Nanobody design against ribonuclease P protein

The target was the ribonuclease P protein component from Propionibacteriales.

Target sequence: MLPASHRLSSAADFQLAVRRGRRAGGPLVVVHLVTPNVDKATSSFSDPGFTDPVRVGFVVSRAVGPAVTRNRVKRRLRHLMRERVASLPVGSLVVVRAMSGAAGATYRDLGEALDRCLGRVVSS

Starting nanobody (VHH), numbered sequentially along the chain: EVQLVESGGGLVRAGGSLRLSCAASLRSSSLIIQLMGWFRQDPGKEREFVAAINAITSSTSYPDSVKGRFTISKDNARNAVYLQMNNLKPEDTAVYYCAVRTVNSKTLKYKNYWGQGTQVTVSS

Predicted complex (target, then binder):
């Protein structure tokens, strides 16, 4: 389960990732990622109380299905992202949007789609 | 769980060059390097930021005092970071410290590690 410290909670941070972030996607998921300036991140070496974890938000489209289905897809994406946040740049804001194809996708297909999207948004 | 070994310090005349190296030994396969950097310190003063590189994006940062003269680089396969210092000035004389920030992929906890330092002395 993705820890609370790694969850996006503010509308401003969601908007920042969506509007200013890099985007990659397909029929299963769309990923937005914004990474903070290295200057801010590097100041954290000298402050032992400084924390700047990767934070992840989820948006599950109504096209995915009824609430039970949307909740199931969201739980799967949270679990998949738990395994992936350590490979993302420190302090990044990530928004994962589930698309209509996500309801019928396997857990493995969702993971592979996430890996493709994350690879594209980090490398750019 | 991380040991940092610096090398390459020494005595050089003003206008000269030195190349610092830092090798990180990771004691666990769960550790992922996020940031690498160099700091320097005069006796009785606080450590001063010199250079940083994001290990994932390769983005770099320098303060104005060294910009254009110093270059940070990395070798991810060797978990190493380097500092090329050109056109050295007497005011660059300091103990130089390697710093690394990791995340543990299993616990999602971030931690900073510091080397023991290497002396750089720039004579007039």

All structures and effects on binding below were computed, so they are plausible estimates rather than measurements.

Design 1. The binder was mutated from L to D at position 108, in CDR3. L108 had nestled among target residues P3, H6, R82 and V85. Relative to the starting design, the mutation was predicted to be highly detrimental to binding. The variant could not be placed reliably on the target, which left no new contacts to examine. The site probably needed a nonpolar side chain: burying a carboxylate is costly, and the positive charge of target R82 apparently did not compensate. The starting sequence remained the working design.

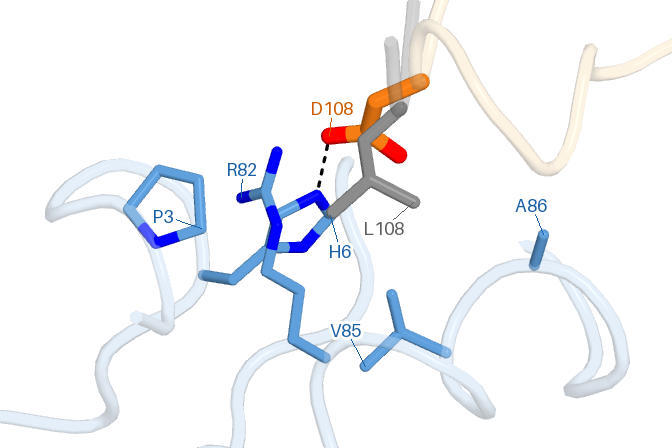
L to D at binder position 108, with the old side chain in gray, the new one in orange, and target P3, H6, R82, V85 and A86 in blue. Here and below, any dashes link polar atoms that lie close in one sampled model; the text goes by what most predictions agree on, which may be fewer bonds.

Design 2. Two CDR3 mutations came together, V to Q at position 103 and Y to S at position 110. V103 had touched target A86, while Y110 had lain against target P53 and V90 and hydrogen-bonded to the backbone of target V54. Carrying both, the binder was expected to attach less firmly. Q103 kept the A86 contact and added a hydrogen bond to target H6, but S110 made no lasting contact, and binder Q34 lost its hydrogen bonds to the backbone of target L88 and V90. Removing the aromatic ring seemed the likelier cause, although neither mutation was tested alone. Both were dropped.

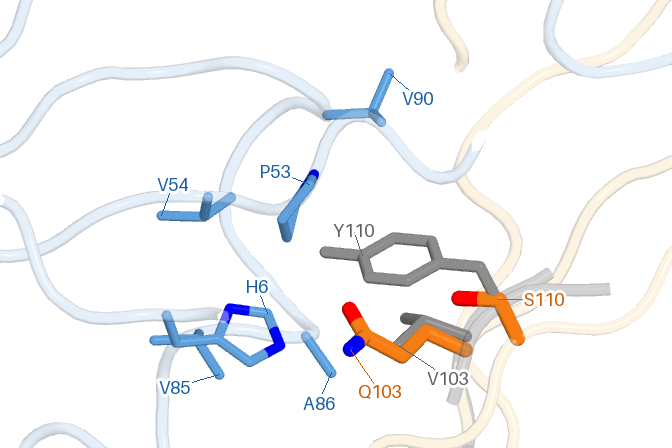
V to Q at binder position 103 and Y to S at position 110, with target H6, P53, V54, V85, A86 and V90.

Design 3. The mutation was N to S at position 104, a CDR3 site that had made no consistent contact with the target. The modelled interaction gained strength over the working design. S104 only grazed target A86, too little to explain the gain. A smaller side chain may have suited the local shape of the loop. This variant became the working design.

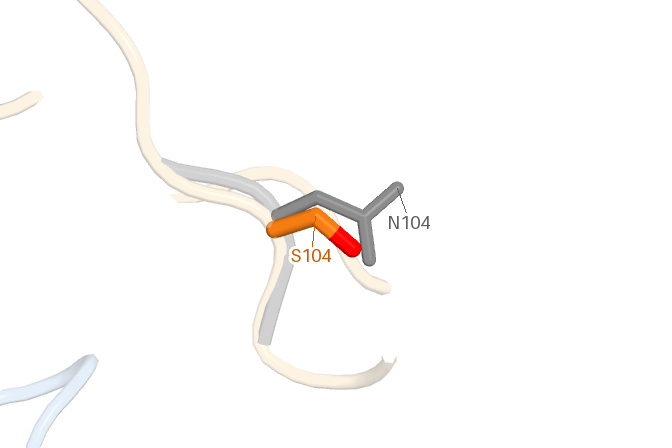
N to S at binder position 104, with no target residue near enough to be drawn.

Design 4. In CDR2, N was changed to W at position 54. Binder N54 had made only glancing contact with target V38, P89 and V90. The predicted verdict on binding: much worsened. No dependable arrangement of the complex emerged. Light contact evidently did not imply spare room, and the large indole ring may have crowded the target or the binder's own neighbouring loops. N54 was retained.

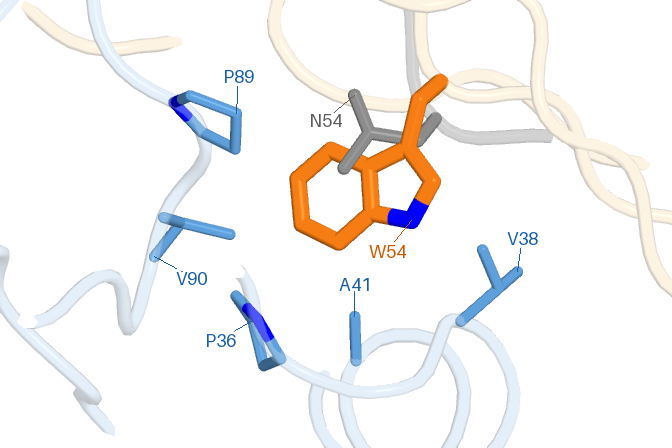
N to W at binder position 54, with target P36, V38, A41, P89 and V90.

Design 5. The mutation was L to K at position 35, in CDR1, where the leucine had rested against target F45 and V90. With lysine there, the binder was expected to bind far less tightly. Its position on the target became uncertain. Both of the leucine's partners were hydrophobic, so the lysine probably brought a charge into a place where it would lose water without gaining a counter-charge. The working design kept L35.

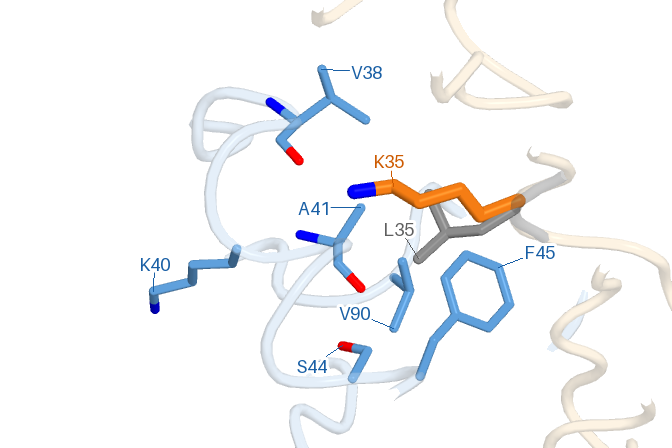
L to K at binder position 35, overlaid on the earlier design's pose, with target V38, K40, A41, S44, F45 and V90.

Design 6. The binder was mutated from L to V at position 108, where the leucine still contacted target P3, H6, R82 and V85. Compared with the working design, this was predicted to be very harmful to binding. The calculation gave no trustworthy bound structure. Valine is nonpolar, so hydrophobicity alone did not appear to be enough. Together with the aspartate result, this suggested that the site needed leucine's reach and shape as well, which the shorter, beta-branched valine could not supply. L108 stayed.

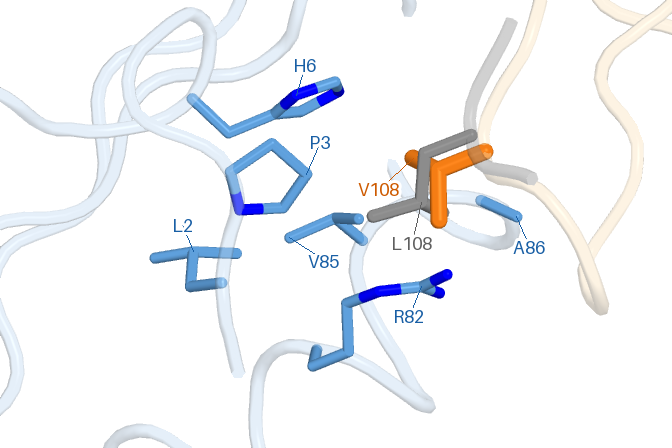
L to V at binder position 108, with target L2, P3, H6, R82, V85 and A86.

Design 7. The mutation was S to H at position 61, in CDR2. S61 had touched target V38 and formed a hydrogen bond with target D39. Carrying histidine, the binder was predicted to hold the target less firmly. H61 leaned against D39 without the hydrogen bond or the V38 contact, and binder I56 lost a contact with target L88. The imidazole ring may have been too bulky for this spot and nudged CDR2 out of position. The mutation was not kept.

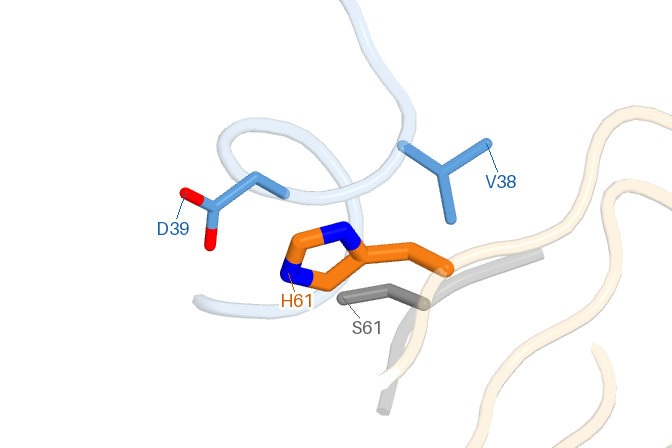
S to H at binder position 61, with target V38 and D39.

Design 8. This design combined I to K at position 56, in CDR2, with Y to H at position 110, in CDR3. I56 had contacted target L88 and P89, and Y110 had met target P53 and V90 while hydrogen-bonding to the backbone of target V54. The computed interaction lost a great deal of strength against the working design. No reliable binding geometry was found. Lysine put a charge beside nonpolar residues, and histidine lacked the reach of the tyrosine hydroxyl, so either or both could have been responsible. Neither was carried forward.

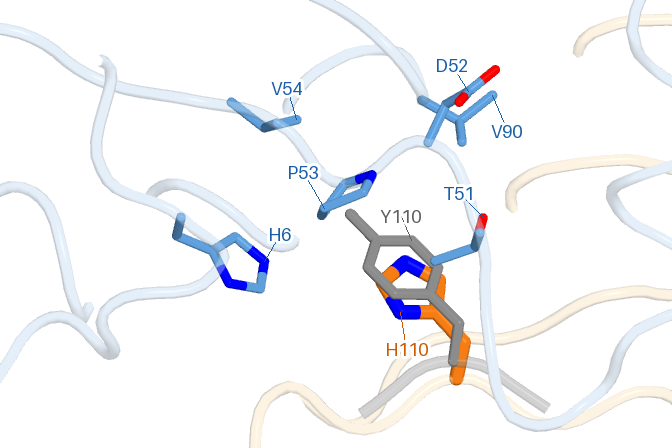
Y to H at binder position 110, with target H6, T51, D52, P53, V54 and V90.

Design 9. In CDR3, S was changed to Y at position 105. S105 had used its backbone to form a hydrogen bond with target R82. The computed verdict was that binding worsened. Y105 preserved that bond, which did not involve the side chain. Elsewhere, binder R101 gained a hydrogen bond to target S44, and binder L35 lost contact with target V90. These shifts did not clearly explain the result, though they hinted that accommodating the large ring disturbed the fit further away. S105 was retained.

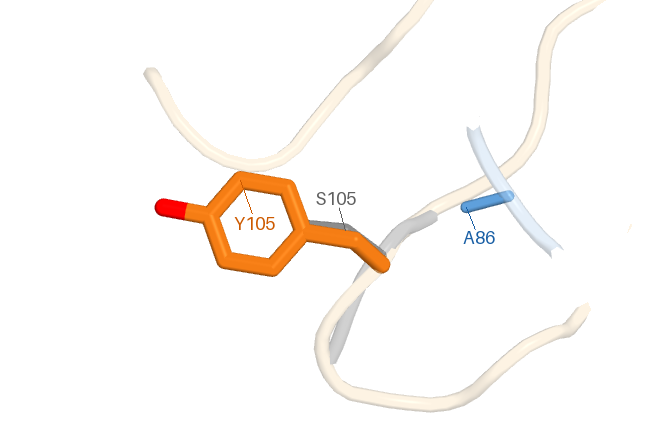
S to Y at binder position 105, with target A86.

Design 10. The mutation was Q to D at position 34, in CDR1. Q34 had hydrogen-bonded to the backbone of target A86, L88 and V90, and had also pressed against V90. With aspartate, the binder was expected to bind much less tightly. The complex was too uncertain for its contacts to be read. Glutamine's amide can both donate and accept hydrogen bonds, whereas the shorter, charged aspartate can only accept them and would probably be repelled by backbone carbonyls. The working design was unchanged.

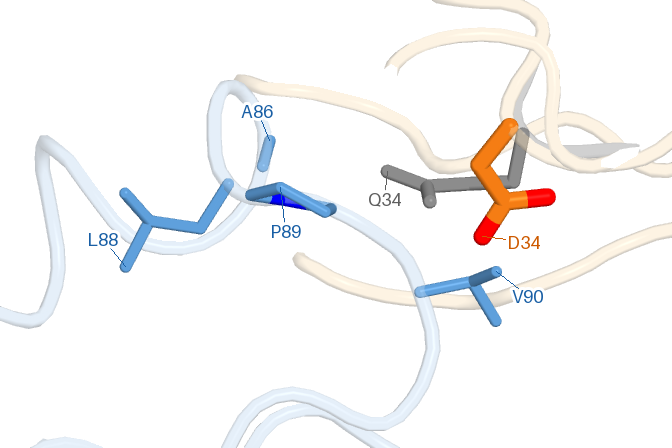
Q to D at binder position 34, with target A86, L88, P89 and V90.

Design 11. Next came Q to F at position 34, again replacing the glutamine that bonded to the backbone of target A86, L88 and V90. Relative to the working design, this was predicted to be strongly detrimental. The variant found no well-defined seat on the target. A phenyl ring offers no equivalent of the amide's hydrogen bonds, and its bulk may also have been hard to fit against this stretch of backbone. The mutation was discarded.

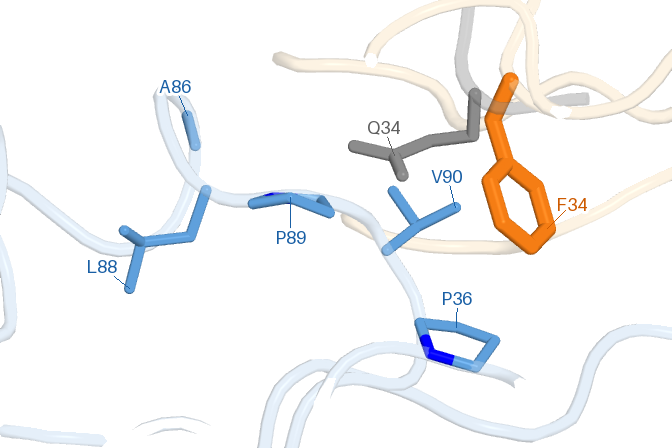
Q to F at binder position 34, with target P36, A86, L88, P89 and V90.

Design 12. The mutation was Q to L at position 34, where the glutamine had touched target V90 in addition to bonding with the target backbone. Carrying leucine, the binder was expected to attach far less firmly. Again, no credible complex was obtained. Leucine is uncharged and close to glutamine in size, so charge and bulk were poor explanations here. Taken together, the aspartate, phenylalanine and leucine variants pointed to the amide's hydrogen bonds as the feature that mattered. Q34 stayed.

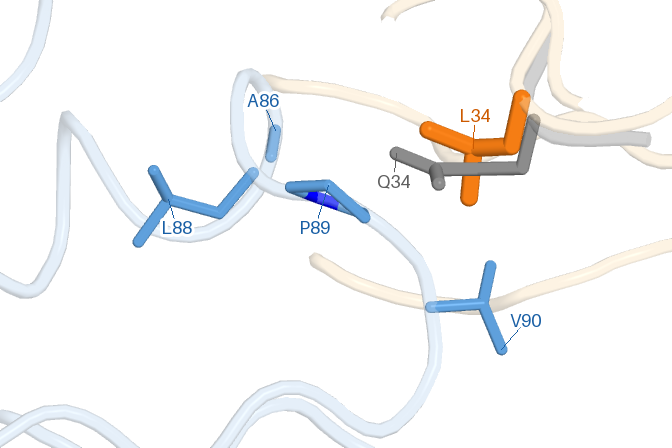
Q to L at binder position 34, with target A86, L88, P89 and V90.

Design 13. Two adjacent CDR2 mutations were made, T to L at position 57 and S to G at position 58. T57 had rested on target P89, and S58 had no persistent contact with the target. The predicted interaction was stronger than that of the working design. L57 kept P89 and also reached target T35, G58 stayed out of contact, and binder S61 gained close contact with target D39. The longer nonpolar side chain probably covered more surface, and glycine may have let the loop adjust, but their contributions could not be separated. Both entered the working design.

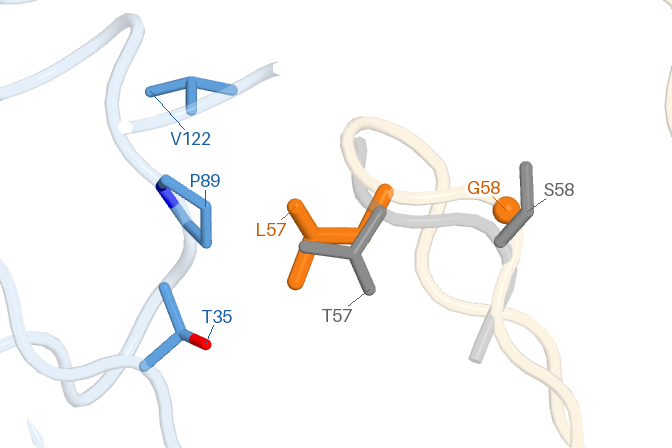
T to L at binder position 57 and S to G at position 58, with target T35, P89 and V122.

Design 14. The binder was mutated from L to M at position 35. In the working design, L35 had contacted target A41, F45 and V90. The predicted verdict on binding: worsened. M35 touched the same residues, but binder N112 lost its close contact with target F45. The penalty was milder than with lysine, consistent with a hydrophobic site that also preferred leucine's branched shape to a flexible, unbranched chain. L35 was retained.

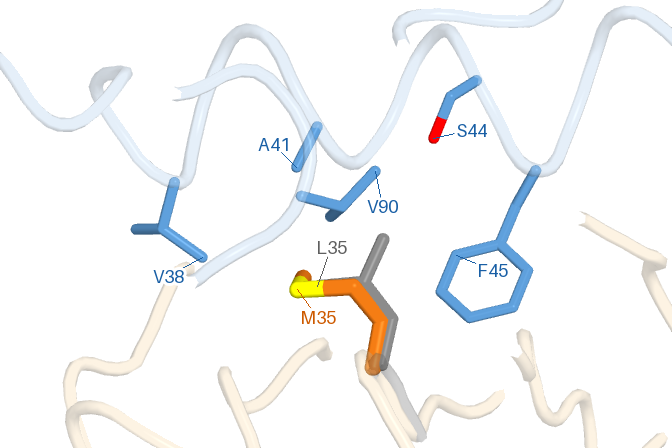
L to M at binder position 35, with target V38, A41, S44, F45 and V90.

Design 15. The mutation was R to L at position 101, in CDR3, where the arginine had lain along target S44 and F45. With leucine, the binder was expected to bind more tightly. L101 kept the S44 contact and exchanged F45 for target V90. Binder Y110 gained contact with target T51, and the hydrogen bond from binder N112 moved from the backbone of S44 to that of F45. A compact nonpolar side chain probably suited the hydrophobic surface around V90 better than a long charged one. The mutation was added to the working design.

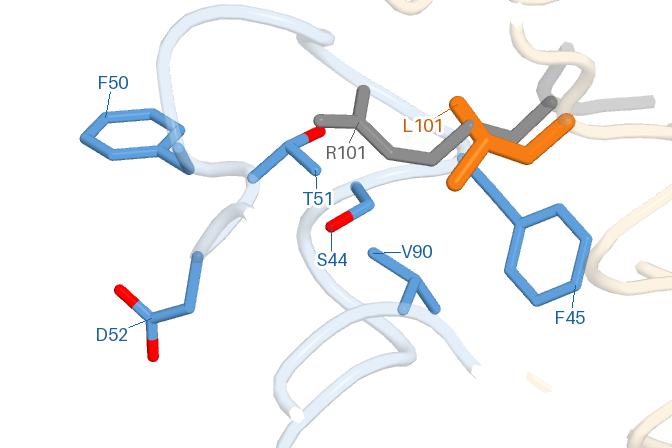
R to L at binder position 101, with target S44, F45, F50, T51, D52 and V90.

Design 16. In CDR2, T was changed to A at position 60. T60 had only brushed target V38. Relative to the working design, the mutation was predicted to be roughly neutral for binding. A60 brushed V38 in the same way, and binder S61 sat less snugly against target D39. The threonine side chain seemed to contribute little at this edge of the interface. The working design kept T60.

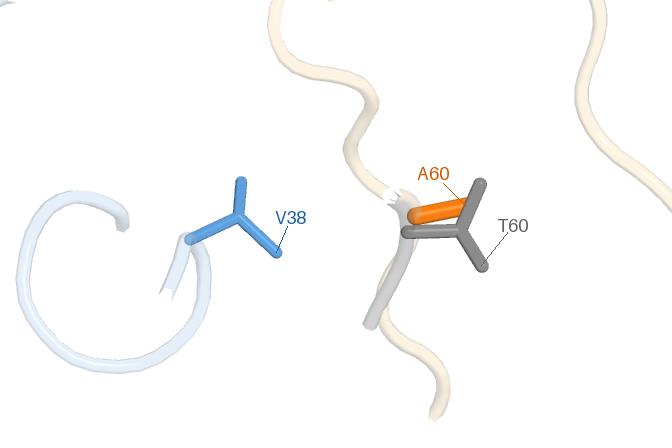
T to A at binder position 60, with target V38.

Design 17. This design paired S to N at position 61 with S to A at position 105. S61 had touched and hydrogen-bonded to target D39, and the backbone of S105 had bonded to target R82. Carrying both mutations, the binder was predicted to attach with about equal firmness. N61 contacted target V38 and D39 without the hydrogen bond, while A105 preserved the backbone bond. Unless opposing effects cancelled, both positions tolerated modest side chains, which suggested that bulk had been the trouble with histidine and tyrosine earlier. Neither mutation was adopted.

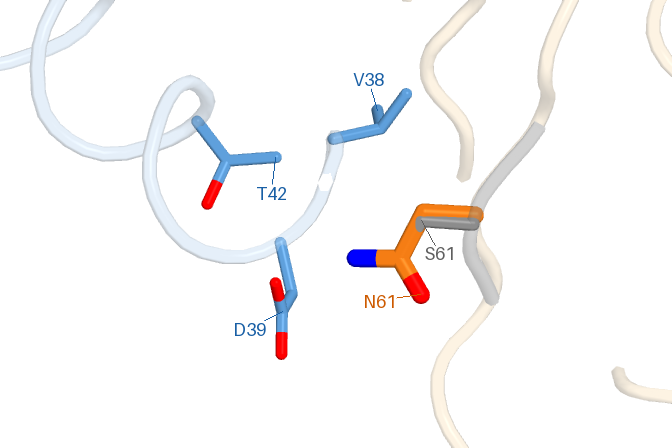
S to N at binder position 61, with target V38, D39 and T42.

Design 18. The mutations were L to T at position 57, restoring the starting residue, and L to D at position 101. L57 had contacted target T35 and P89, and L101 had contacted target S44 and V90. The modelled interaction lost much of its strength against the working design. T57 touched only P89. D101 formed a hydrogen bond to S44 but lost V90, and binder N112 regained its bond to the S44 backbone. The added hydrogen bonds apparently did not repay the lost nonpolar contact and a charge near a hydrophobic surface, although the loss could not be assigned to either mutation alone. Both were dropped.

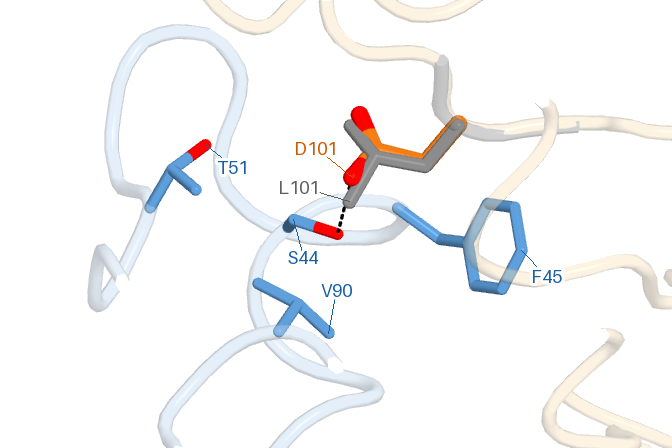
L to D at binder position 101, with target S44, F45, T51 and V90.

The best design overall was design 15, which carried T to L at position 57, S to G at position 58, R to L at position 101 and N to S at position 104. It was predicted to bind far better than the starting nanobody, and its interface was modelled with confidence.

Final sequence: EVQLVESGGGLVRAGGSLRLSCAASLRSSSLIIQLMGWFRQDPGKEREFVAAINAILGSTSYPDSVKGRFTISKDNARNAVYLQMNNLKPEDTAVYYCAVLTVSSKTLKYKNYWGQGTQVTVSS

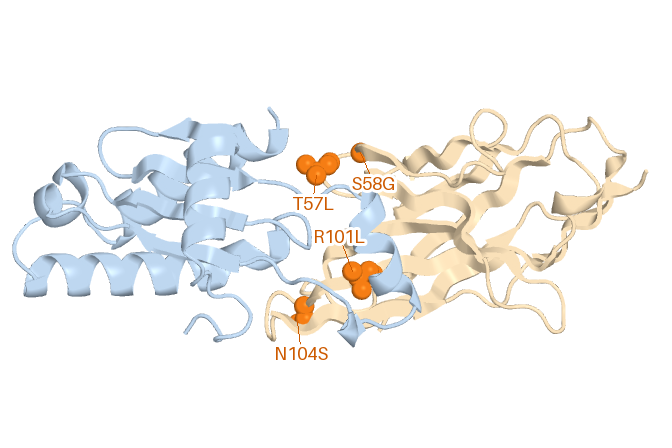
The whole final complex, with the target in pale blue, the binder in pale orange and the side chains that differ from the start as orange spheres.

For this target, the predictions favored a largely nonpolar binding surface anchored by hydrogen bonds to the target's backbone. The clearest requirements in the binder were glutamine at position 34, for the backbone of target A86, L88 and V90; leucine at 35, against target A41, F45 and V90; and leucine at 108, among target P3, H6, R82, V85 and A86. Tyrosine at 110 also appeared important, although it was only changed alongside other mutations. Binder F39, A52, A99, N112 and W114 surrounded target F45 in the final model but were never varied.

The predictions also favored leucine at binder position 101, serine at 104, and leucine at 57 together with glycine at 58. Positions 60, 61 and 105 appeared to accept small or modest replacements without benefit. The changes to avoid were charged side chains at the hydrophobic contacts, loss of the amide at 34, bulky rings at 54, 61 or 105, and even the conservative swaps of leucine for methionine at 35 or valine at 108.